Researcher: The target is an ATP-dependent zinc protease from Alphaproteobacteria.

Target sequence: MAHVKKNGVVGWREWAQLPDLGVGAIKVKVDTGARTSAIHAYDVHHFERDGTEWVRFKLHPEQKRRRPEVSCEAPLAGIKRVTSSNGQTQRRFFIKTRIKMGKKTFPIQLTLTNRDDMGFRMLLGRTALRRRFLVDCSKSFIQGKERPDTAGETS

Starting minibinder: QSLKERVYEALSQFEDIDPDFLEDFTEENLEEFLNLLEEKRRALAEYERSGASAQAVRYFRTLILNEIMEFILWVIEERDEEEEREEREERERQ

The predicted pose of the binder on its target:
């Protein structure tokens, strides 16, 4: 069957880049239990620029580290209301941004969260995986074994 | 030159986005997307000719990229919703 010959394979975690946000390397956890992707962001502020809604925020792409800190701005794609485990409802901003994994760059919807998910800064949800990747849960870093921001010139 | 090829050429001259998603586009989607891409290219060219600063041009390009991503994700979401609806209806018939 000449079906989806363009599907790649990802492990349960991968290296990625977020070029529109200035993130040259970040580990993502593949999470088929989540519909949309999410990233832990700090100092999240909503603002307006020339009639367009924007969000500014900071990222700490390296796990267990506060450096580097990346300051980001992006058009606001929307707001979701999320009920936490303690019953409180919170607003969560989301954006649209490009992600690069291996040789492929593609758009995703990305929710800005207020905490890591099991030690990961970022998770990759079903809408980013669907019709692009199969998941091999026994593997890691199938799309590339090395940090992408050091591999382009030295690997 | 096919419509899909025209869309890919227009997109590749504008933004770095893997074209695999075009397989999910209907002919109507391709026509609408090509019109969007051509419109934004013309608007950007006019903006640059107006003498706008480099910072203003970068801002305009960011908004254009966001519109391009919005269109792509909208088409993909519509297909996902259609597939989910069809699956639900099949389960209900059994």
């Amino acid at each position: 069957m000449a079906h989806v010959k363009k599907n790649g394979v990802v492990g349960w975690r991968e290296w990625a880049q977020l070029p529109d946000l200035g993130v040259g390397a970040i580990k993502v956890k593949v999470d088929t239990g989540a519909r949309t992707s999410a990233i832990h962001a700090y100092d999240v502020h909503h603002f307006e620029r020339d009639g367009t809604e924007w969000v500014r925020f900071k990222l700490h792409p390296e796990q267990k580290r506060r450096r580097p800190e990346v300051s980001c701005e992006a058009p606001l794609a929307g707001i979701k209301r999320v009920t936490s485990s303690n019953g409180q409802t919170q607003r969560r901003f989301f954006i649209k941004t490009r992600i690069k994994m291996g040789k492929k760059t593609f758009p995703i919807q990305l929710t800005l969260t207020n905490r890591d998910d099991m030690g990961f800064r970022m998770l990759l949800g079903r809408t980013a995986l669907r019709r692009r990747f199969l998941v091999d849960c026994s593997k890691s870093f199938i799309q590339g074994k090395e940090r992408p921001d050091t591999a382009g010139e030295t690997s | 030159q096919s419509l899909k090829e025209r869309v890919y050429e227009a997109l590749s001259q504008f933004e770095d986005i893997d074209p695999d998603f075009l397989e999910d586009f209907t002919e109507e989607n391709l026509e609408e997307f090509l019109n969007l891409l051509e419109e934004k290219r013309r608007a950007l060219a006019e903006y640059e000719r107006s003498g706008a600063s480099a910072q203003a041009v970068r801002y305009f390009r960011t908004l254009i990229l966001n519109e391009i991503m919005e269109f792509i994700l909208w088409v993909i979401e519509e297909r996902d919703e259609e597939e989910e609806r069809e699956e639900r209806e099949e389960r209900e018939r059994q």

All structures and changes in binding here are predictions, not measurements.

What does D18T/D24Y/Y59D/M69Y do to the starting binder?

Modeller: Predicted affinity rises, and this design becomes the template for further swaps. In the binder's loop, T18 keeps the backbone pairing with target T105 and adds a side-chain hydrogen bond to that backbone. On helix 2, Y24 trades a salt bridge with target R131 for packing and a hydrogen bond to its backbone. On helix 4, D59 forms a salt bridge with target R49, while Y69 keeps methionine's contacts with target K96, T97 and P107, reaches R98 and hydrogen-bonds to target D20. No swap can take the credit alone.

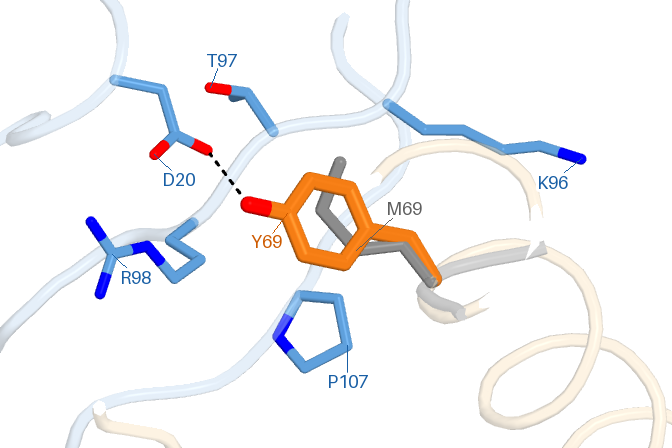
M69Y beside target D20, K96, T97, R98 and P107, with the old side chain gray, the new one orange and target residues blue. Here and below, any dashes link polar atoms that lie close in one sampled model; only those that persist from model to model count as bonds in the text.

Researcher: What about Y8E/E70A/R79K on that template?

Modeller: It ranks higher and becomes the template, carrying all seven swaps. On helix 4, A70 rests against target K96, which glutamate only grazed. K79 still meets target R131, losing a backbone hydrogen bond but also a close approach of like charges, so repulsion may ease. Position 8, on helix 1, has no lasting target contact either way.

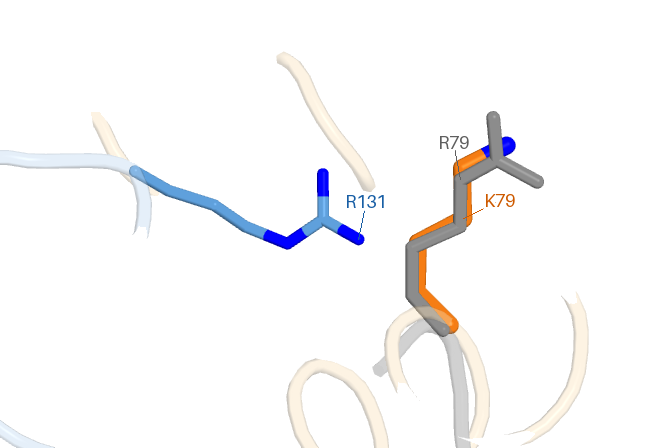
R79K beside target R131.

Researcher: How does T18S/L63T/N66Y/A70I fare?

Modeller: It is predicted to bind far more weakly, so the template stays. Binder L63, on helix 4, lies against target T52, W54 and P75, whereas threonine only brushes the first two. Y66 adds a hydrogen bond to the backbone of target K96, and S18 and I70 keep their predecessors' contacts. Lost packing may contribute, as may extra bulk at 66 and 70.

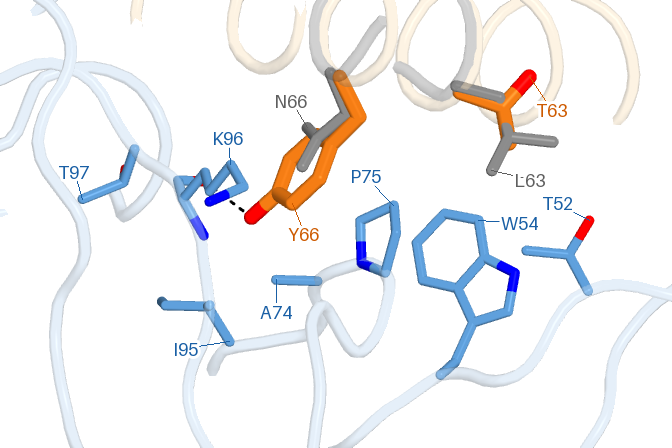
N66Y and L63T near target T52, W54, P75 and K96.

Researcher: And E15V/L65R/N66S?

Modeller: Predicted affinity is about the same, and the swaps are not kept. In the loop, V15 still touches target R98 but cannot form glutamate's salt bridge. R65 gains one with target D20, where leucine had no lasting contact, and S66 stays against target P75. The loss and gain may cancel, or both may be small.

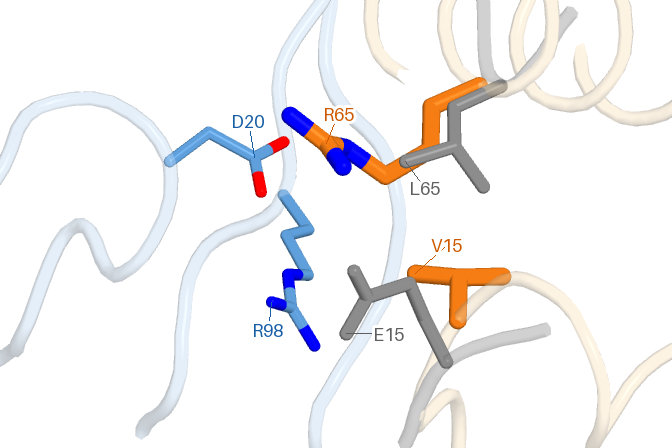
E15V and L65R with target D20 and R98.

Researcher: What happens with A45E/A56S/L63V?

Modeller: It ranks about level with the template, which stays. Position 45, on helix 3, makes no lasting target contact, and S56 just grazes target D50. V63 keeps target T52 but lets go of W54 and P75. Leucine's full reach therefore seems dispensable, and lost packing alone is a doubtful explanation for the earlier design with L63T.

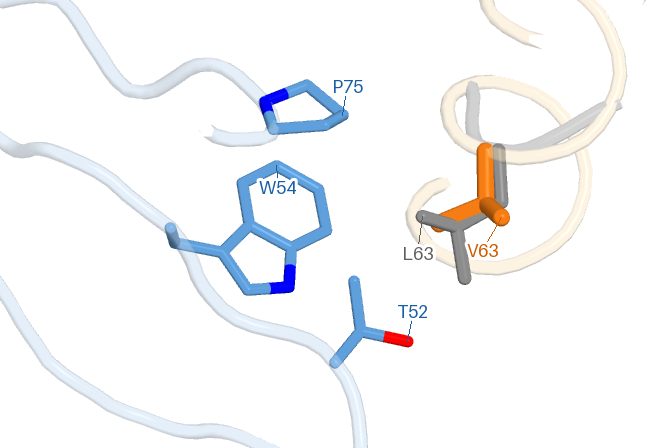
L63V beside target T52, W54 and P75.

Researcher: What does T18I/E23W/E83M give?

Modeller: Predicted affinity falls sharply. I18 keeps the backbone pairing with target T105 and touches K104, but has no hydroxyl for the extra hydrogen bond. W23, on helix 2, exchanges a salt bridge with target K6 for contact with target K5 and R131. M83, on helix 4, touches target R131 but loses the bridges to R130 and R131. Removing acids from this basic surface plausibly costs something.

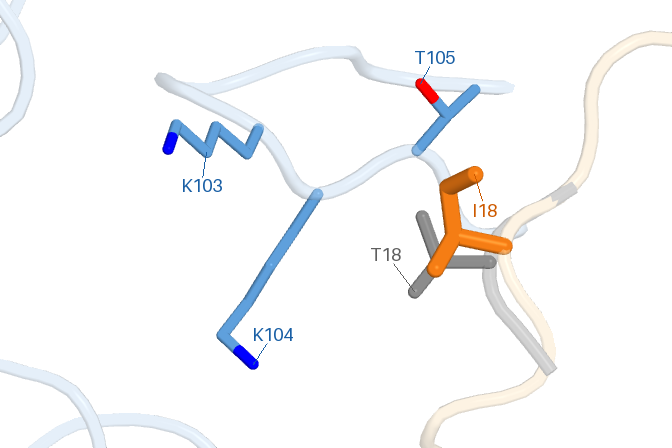
T18I next to target K103, K104 and T105.

Researcher: How about T18F/D80P/E84S?

Modeller: These swaps are predicted to destabilize the complex. F18 lacks threonine's side-chain bond to target T105. P80 and S84 lose steady contact with the target, and binder E83 loses its bridges too, so all three positions give up their charge pairing at target R130 and R131. Proline, lacking a backbone NH, may also disturb helix 4.

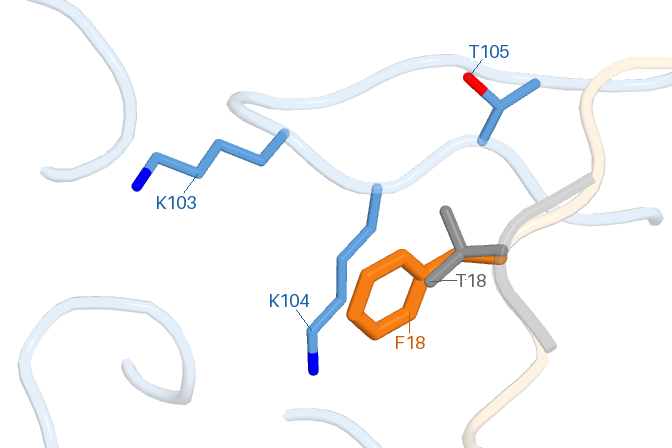
T18F next to target K103, K104 and T105.

Researcher: Where does E15I/R41K/D59N/K79R land?

Modeller: Predicted affinity hardly moves, and the template is unchanged. I15 and N59 lose their salt bridges to target R98 and R49, respectively, but stay in contact with those residues, which suggests neither bridge is essential. K41, on helix 3, has no lasting target contact. R79 brings like charge back near target R131, casting doubt on repulsion as the reason for the earlier gain.

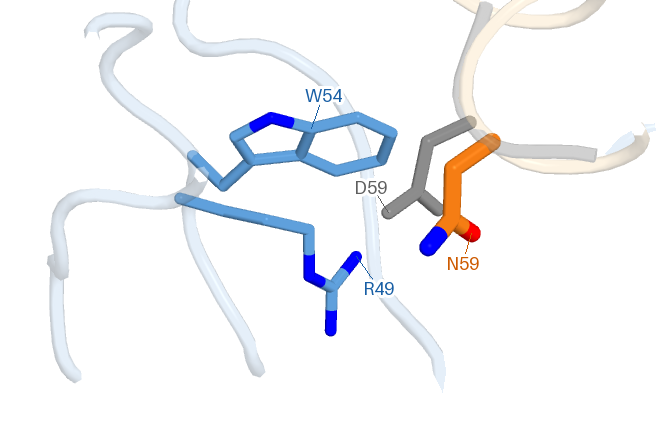
D59N with target R49 and W54.

Researcher: What comes of I17L/N66S/Y69F?

Modeller: The design ranks lower. F69 keeps the ring's contacts with target K96, T97, R98 and P107, but without a hydroxyl it loses the template's hydrogen bonds to target D20 and R98. S66 still meets target P75 and has already appeared in a neutral design. I suspect the missing hydroxyl, although L17 also changes the loop's fit, adding contact with target T105 and F106.

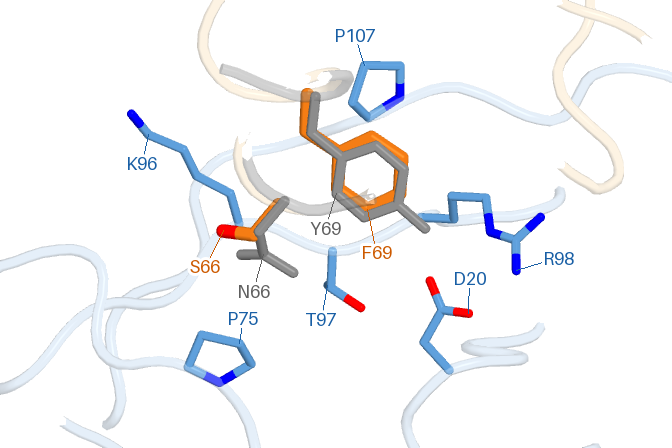
Y69F and N66S among target D20, P75, K96, R98 and P107.

Researcher: And T18H/Y24D/D59I/E83R?

Modeller: It is predicted to bind more weakly. R83 puts positive charge beside target R130 and R131, where glutamate paired with both, and binder D80 and E84 also lose bridges there. D24 gains bridges to those arginines, apparently without making up the difference. H18 loses the side-chain bond to target T105 and I59 the bridge to target R49, so several causes are possible.

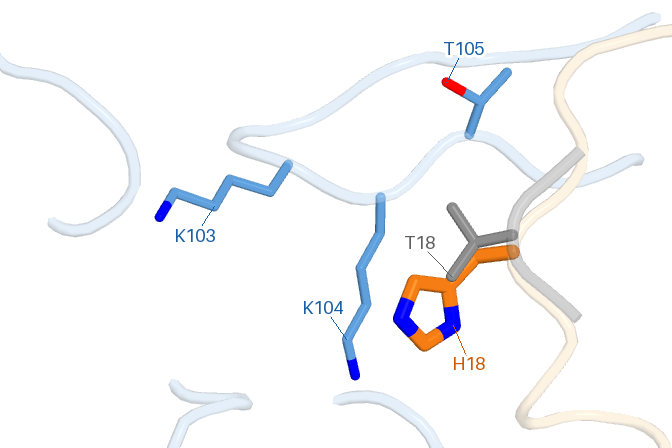
T18H beside target K103, K104 and T105.

Researcher: What is the outcome for E15M/D59Y/K79R?

Modeller: It ranks about the same, so the template stands. Y59 replaces the salt bridge to target R49 with a hydrogen bond and lies against both R49 and W54. M15 touches target R98 without a charge pair, and R79 only skims target R131. These positions again look tolerant.

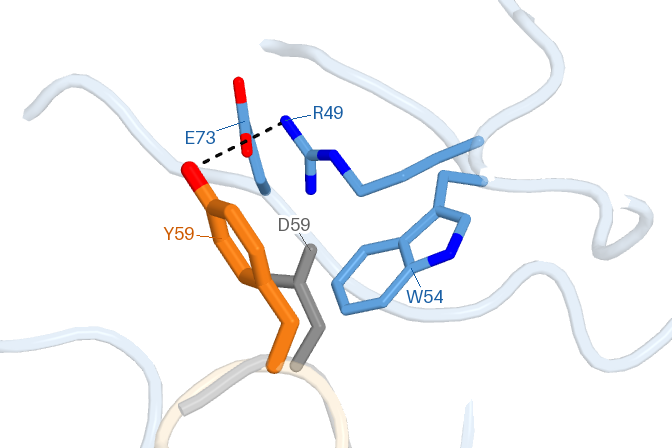
D59Y with target R49, W54 and E73.

Researcher: How does T18V/Y24M/E77M compare?

Modeller: Its predicted affinity is lower. Valine has nearly threonine's shape, with a methyl in place of the hydroxyl, so V18 keeps the backbone pairing with target T105 and loses the side-chain bond. M24 still lies against target R131, while M77, on helix 4, trades a salt bridge with target R35 for contact with T127. Either polar loss could matter.

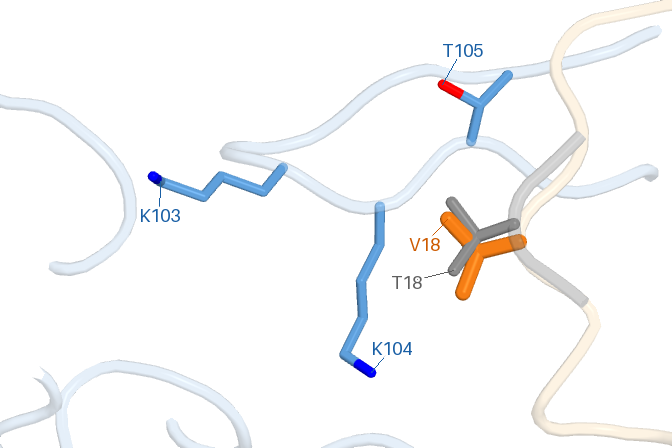
T18V near target K103, K104 and T105.

Researcher: What about E15I/D16P/Y24D/Y69W?

Modeller: That design ranks far lower. Binder D16 makes a backbone hydrogen bond with target R98, whereas P16 hardly reaches it, and neighbouring I17 loses its contact there too. W69 covers much the same patch as tyrosine but lacks the bonds to target D20 and R98, and D24 only grazes target R131. Since E15I appeared in a neutral design, the other swaps are likelier causes.

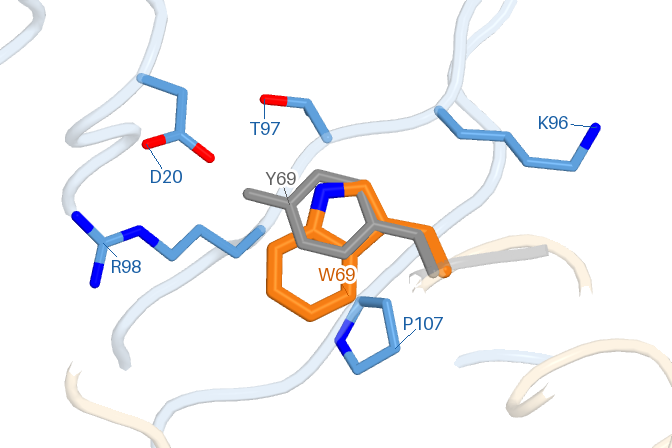
Y69W among target D20, K96, T97, R98 and P107.

Researcher: And Q13E/D59N/T62I/E83D?

Modeller: It is predicted to bind about as tightly, and is not carried forward. I62 sits on target W54 and P75 as threonine did, and N59 again touches target R49 and W54 without a bridge. The shorter D83 loses target R130 but still pairs with R131, which may be enough. Position 13, on helix 1, has no lasting target contact.

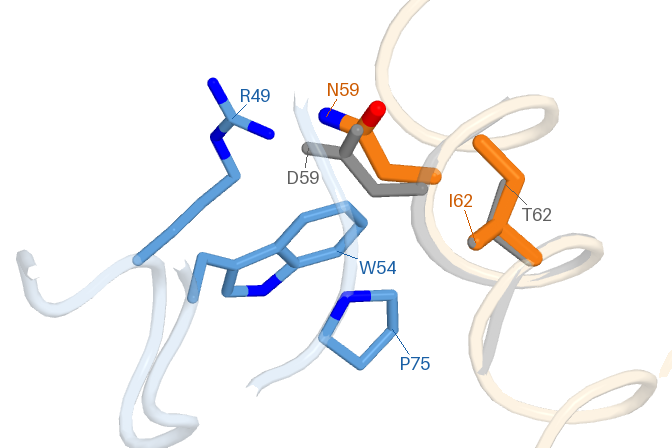
D59N and T62I with target R49, W54 and P75.

Researcher: What does D16P/E23K/Y24K do?

Modeller: It is predicted to destabilize the complex greatly. The binder cannot be placed reliably, so its new contacts are unknown. In the template, D16 bonds through the backbone with target R98, E23 pairs with target K6, and Y24 leans on target R131. Lysines facing those basic residues could be repelled, and proline could distort the loop.

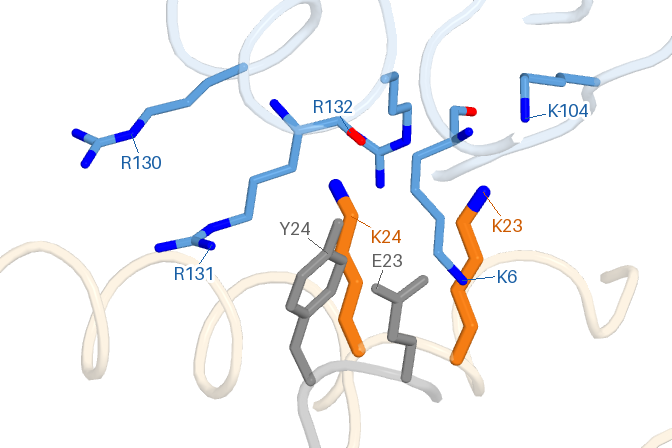
Y24K and E23K laid onto the template's pose, near target K6, K104, R130, R131 and R132.

Researcher: How does D16S/T18S/A70F turn out?

Modeller: Predicted affinity falls, and the contacts do not explain why. S16 keeps the backbone bond with target R98, S18 keeps threonine's bonds to target T105, and F70 meets target K96 as alanine did. Both designs combining T18S with a bulky residue at 70 rank lower, but those effects cannot be separated.

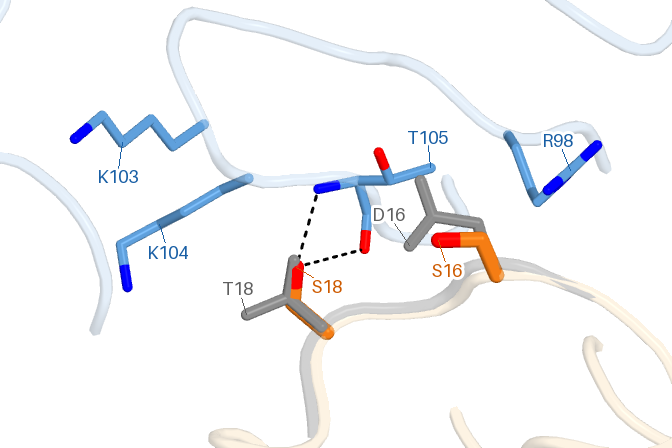
T18S and D16S beside target R98, K103, K104 and T105.

Researcher: What happens with D16E/I72A/D80S/E83M?

Modeller: The binder is predicted to bind more weakly. E16 preserves the backbone bond with target R98. On helix 4, A72 scarcely reaches target P107, which isoleucine sat against, and S80 and M83 retain some contact but no salt bridges at target R130 and R131. Lost nonpolar packing and lost charge pairing are both plausible causes.

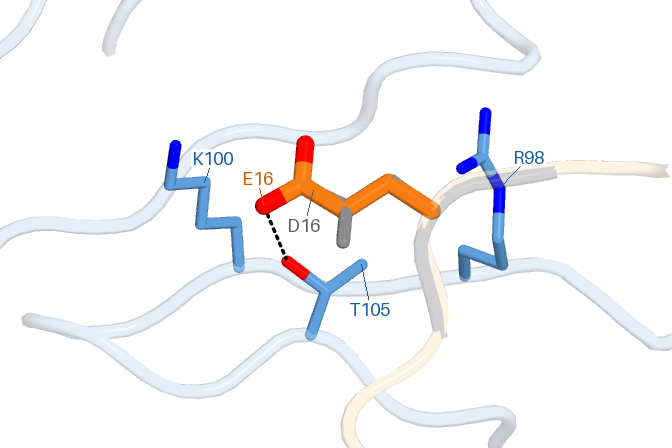
D16E near target R98, K100 and T105.

Researcher: And E15T/D59W/K79Y?

Modeller: Predicted affinity is essentially unchanged, and the template stays. W59 lies against target R49 and W54 without aspartate's bridge, and Y79 takes over lysine's contact with target R131. T15 nearly loses target R98, while binder D16 switches from a backbone bond to a salt bridge with it, perhaps compensating. Binder I17 shifts from target R98 to P107, and Y69 loses its hydrogen bond to R98, so the arrangement around that arginine seems adaptable.

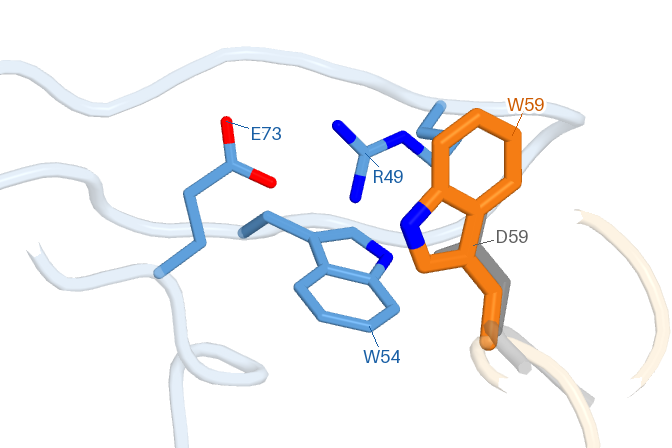
D59W with target R49, W54 and E73.

Researcher: Which design is best overall?

Modeller: The template carrying Y8E/D18T/D24Y/Y59D/M69Y/E70A/R79K. It ranks higher than the starting binder, and its interface is predicted with confidence.

Final sequence: QSLKERVEEALSQFEDITPDFLEYFTEENLEEFLNLLEEKRRALAEYERSGASAQAVRDFRTLILNEIYAFILWVIEEKDEEEEREEREERERQ

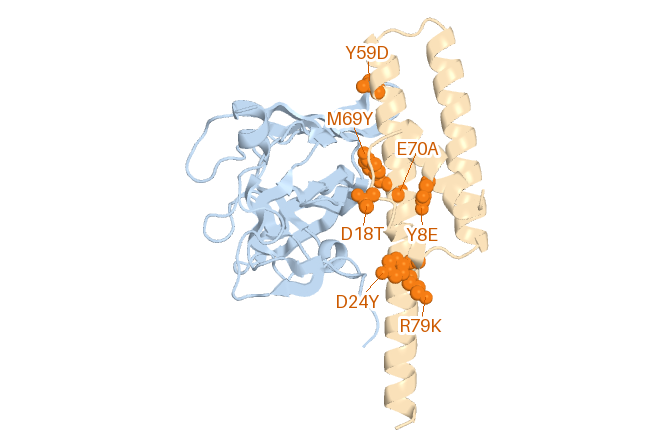
The whole final complex, with the target pale blue, the binder pale orange and side chains that differ from the start as orange spheres.

Researcher: What does this target want from a binder?

Modeller: The swaps always come in groups, so each preference is an inference. The predictions favor a loop that pairs its backbone with the target strand at T105, with threonine at binder position 18. Every design replacing that threonine ranks lower, even with serine, so both the hydroxyl and the branched shape may count. On helix 4 they favor tyrosine at 69, its ring against target K96, T97, R98 and P107 and its hydroxyl reaching target D20. Nonpolar binder residues I72 and L73 extend the packing around target P107.

They also favor acids facing the target's basic residues: binder D80, E83 and E84 at target R130 and R131, E23 at target K6, and E77 at target R35. Aspartate appears acceptable at 83. Tyrosine is favored at 24, against target R131. Binder positions 15, 59 and 79 accept varied side chains, and isoleucine at 62 and valine at 63 appear tolerated.

The predictions disfavor proline at binder positions 16 or 80, positive charge at 23, 24 or 83, and stripping the acids from helix 4. Phenylalanine or tryptophan at 69, and a bulky nonpolar residue in place of A70, likewise appear only in designs predicted to bind more weakly.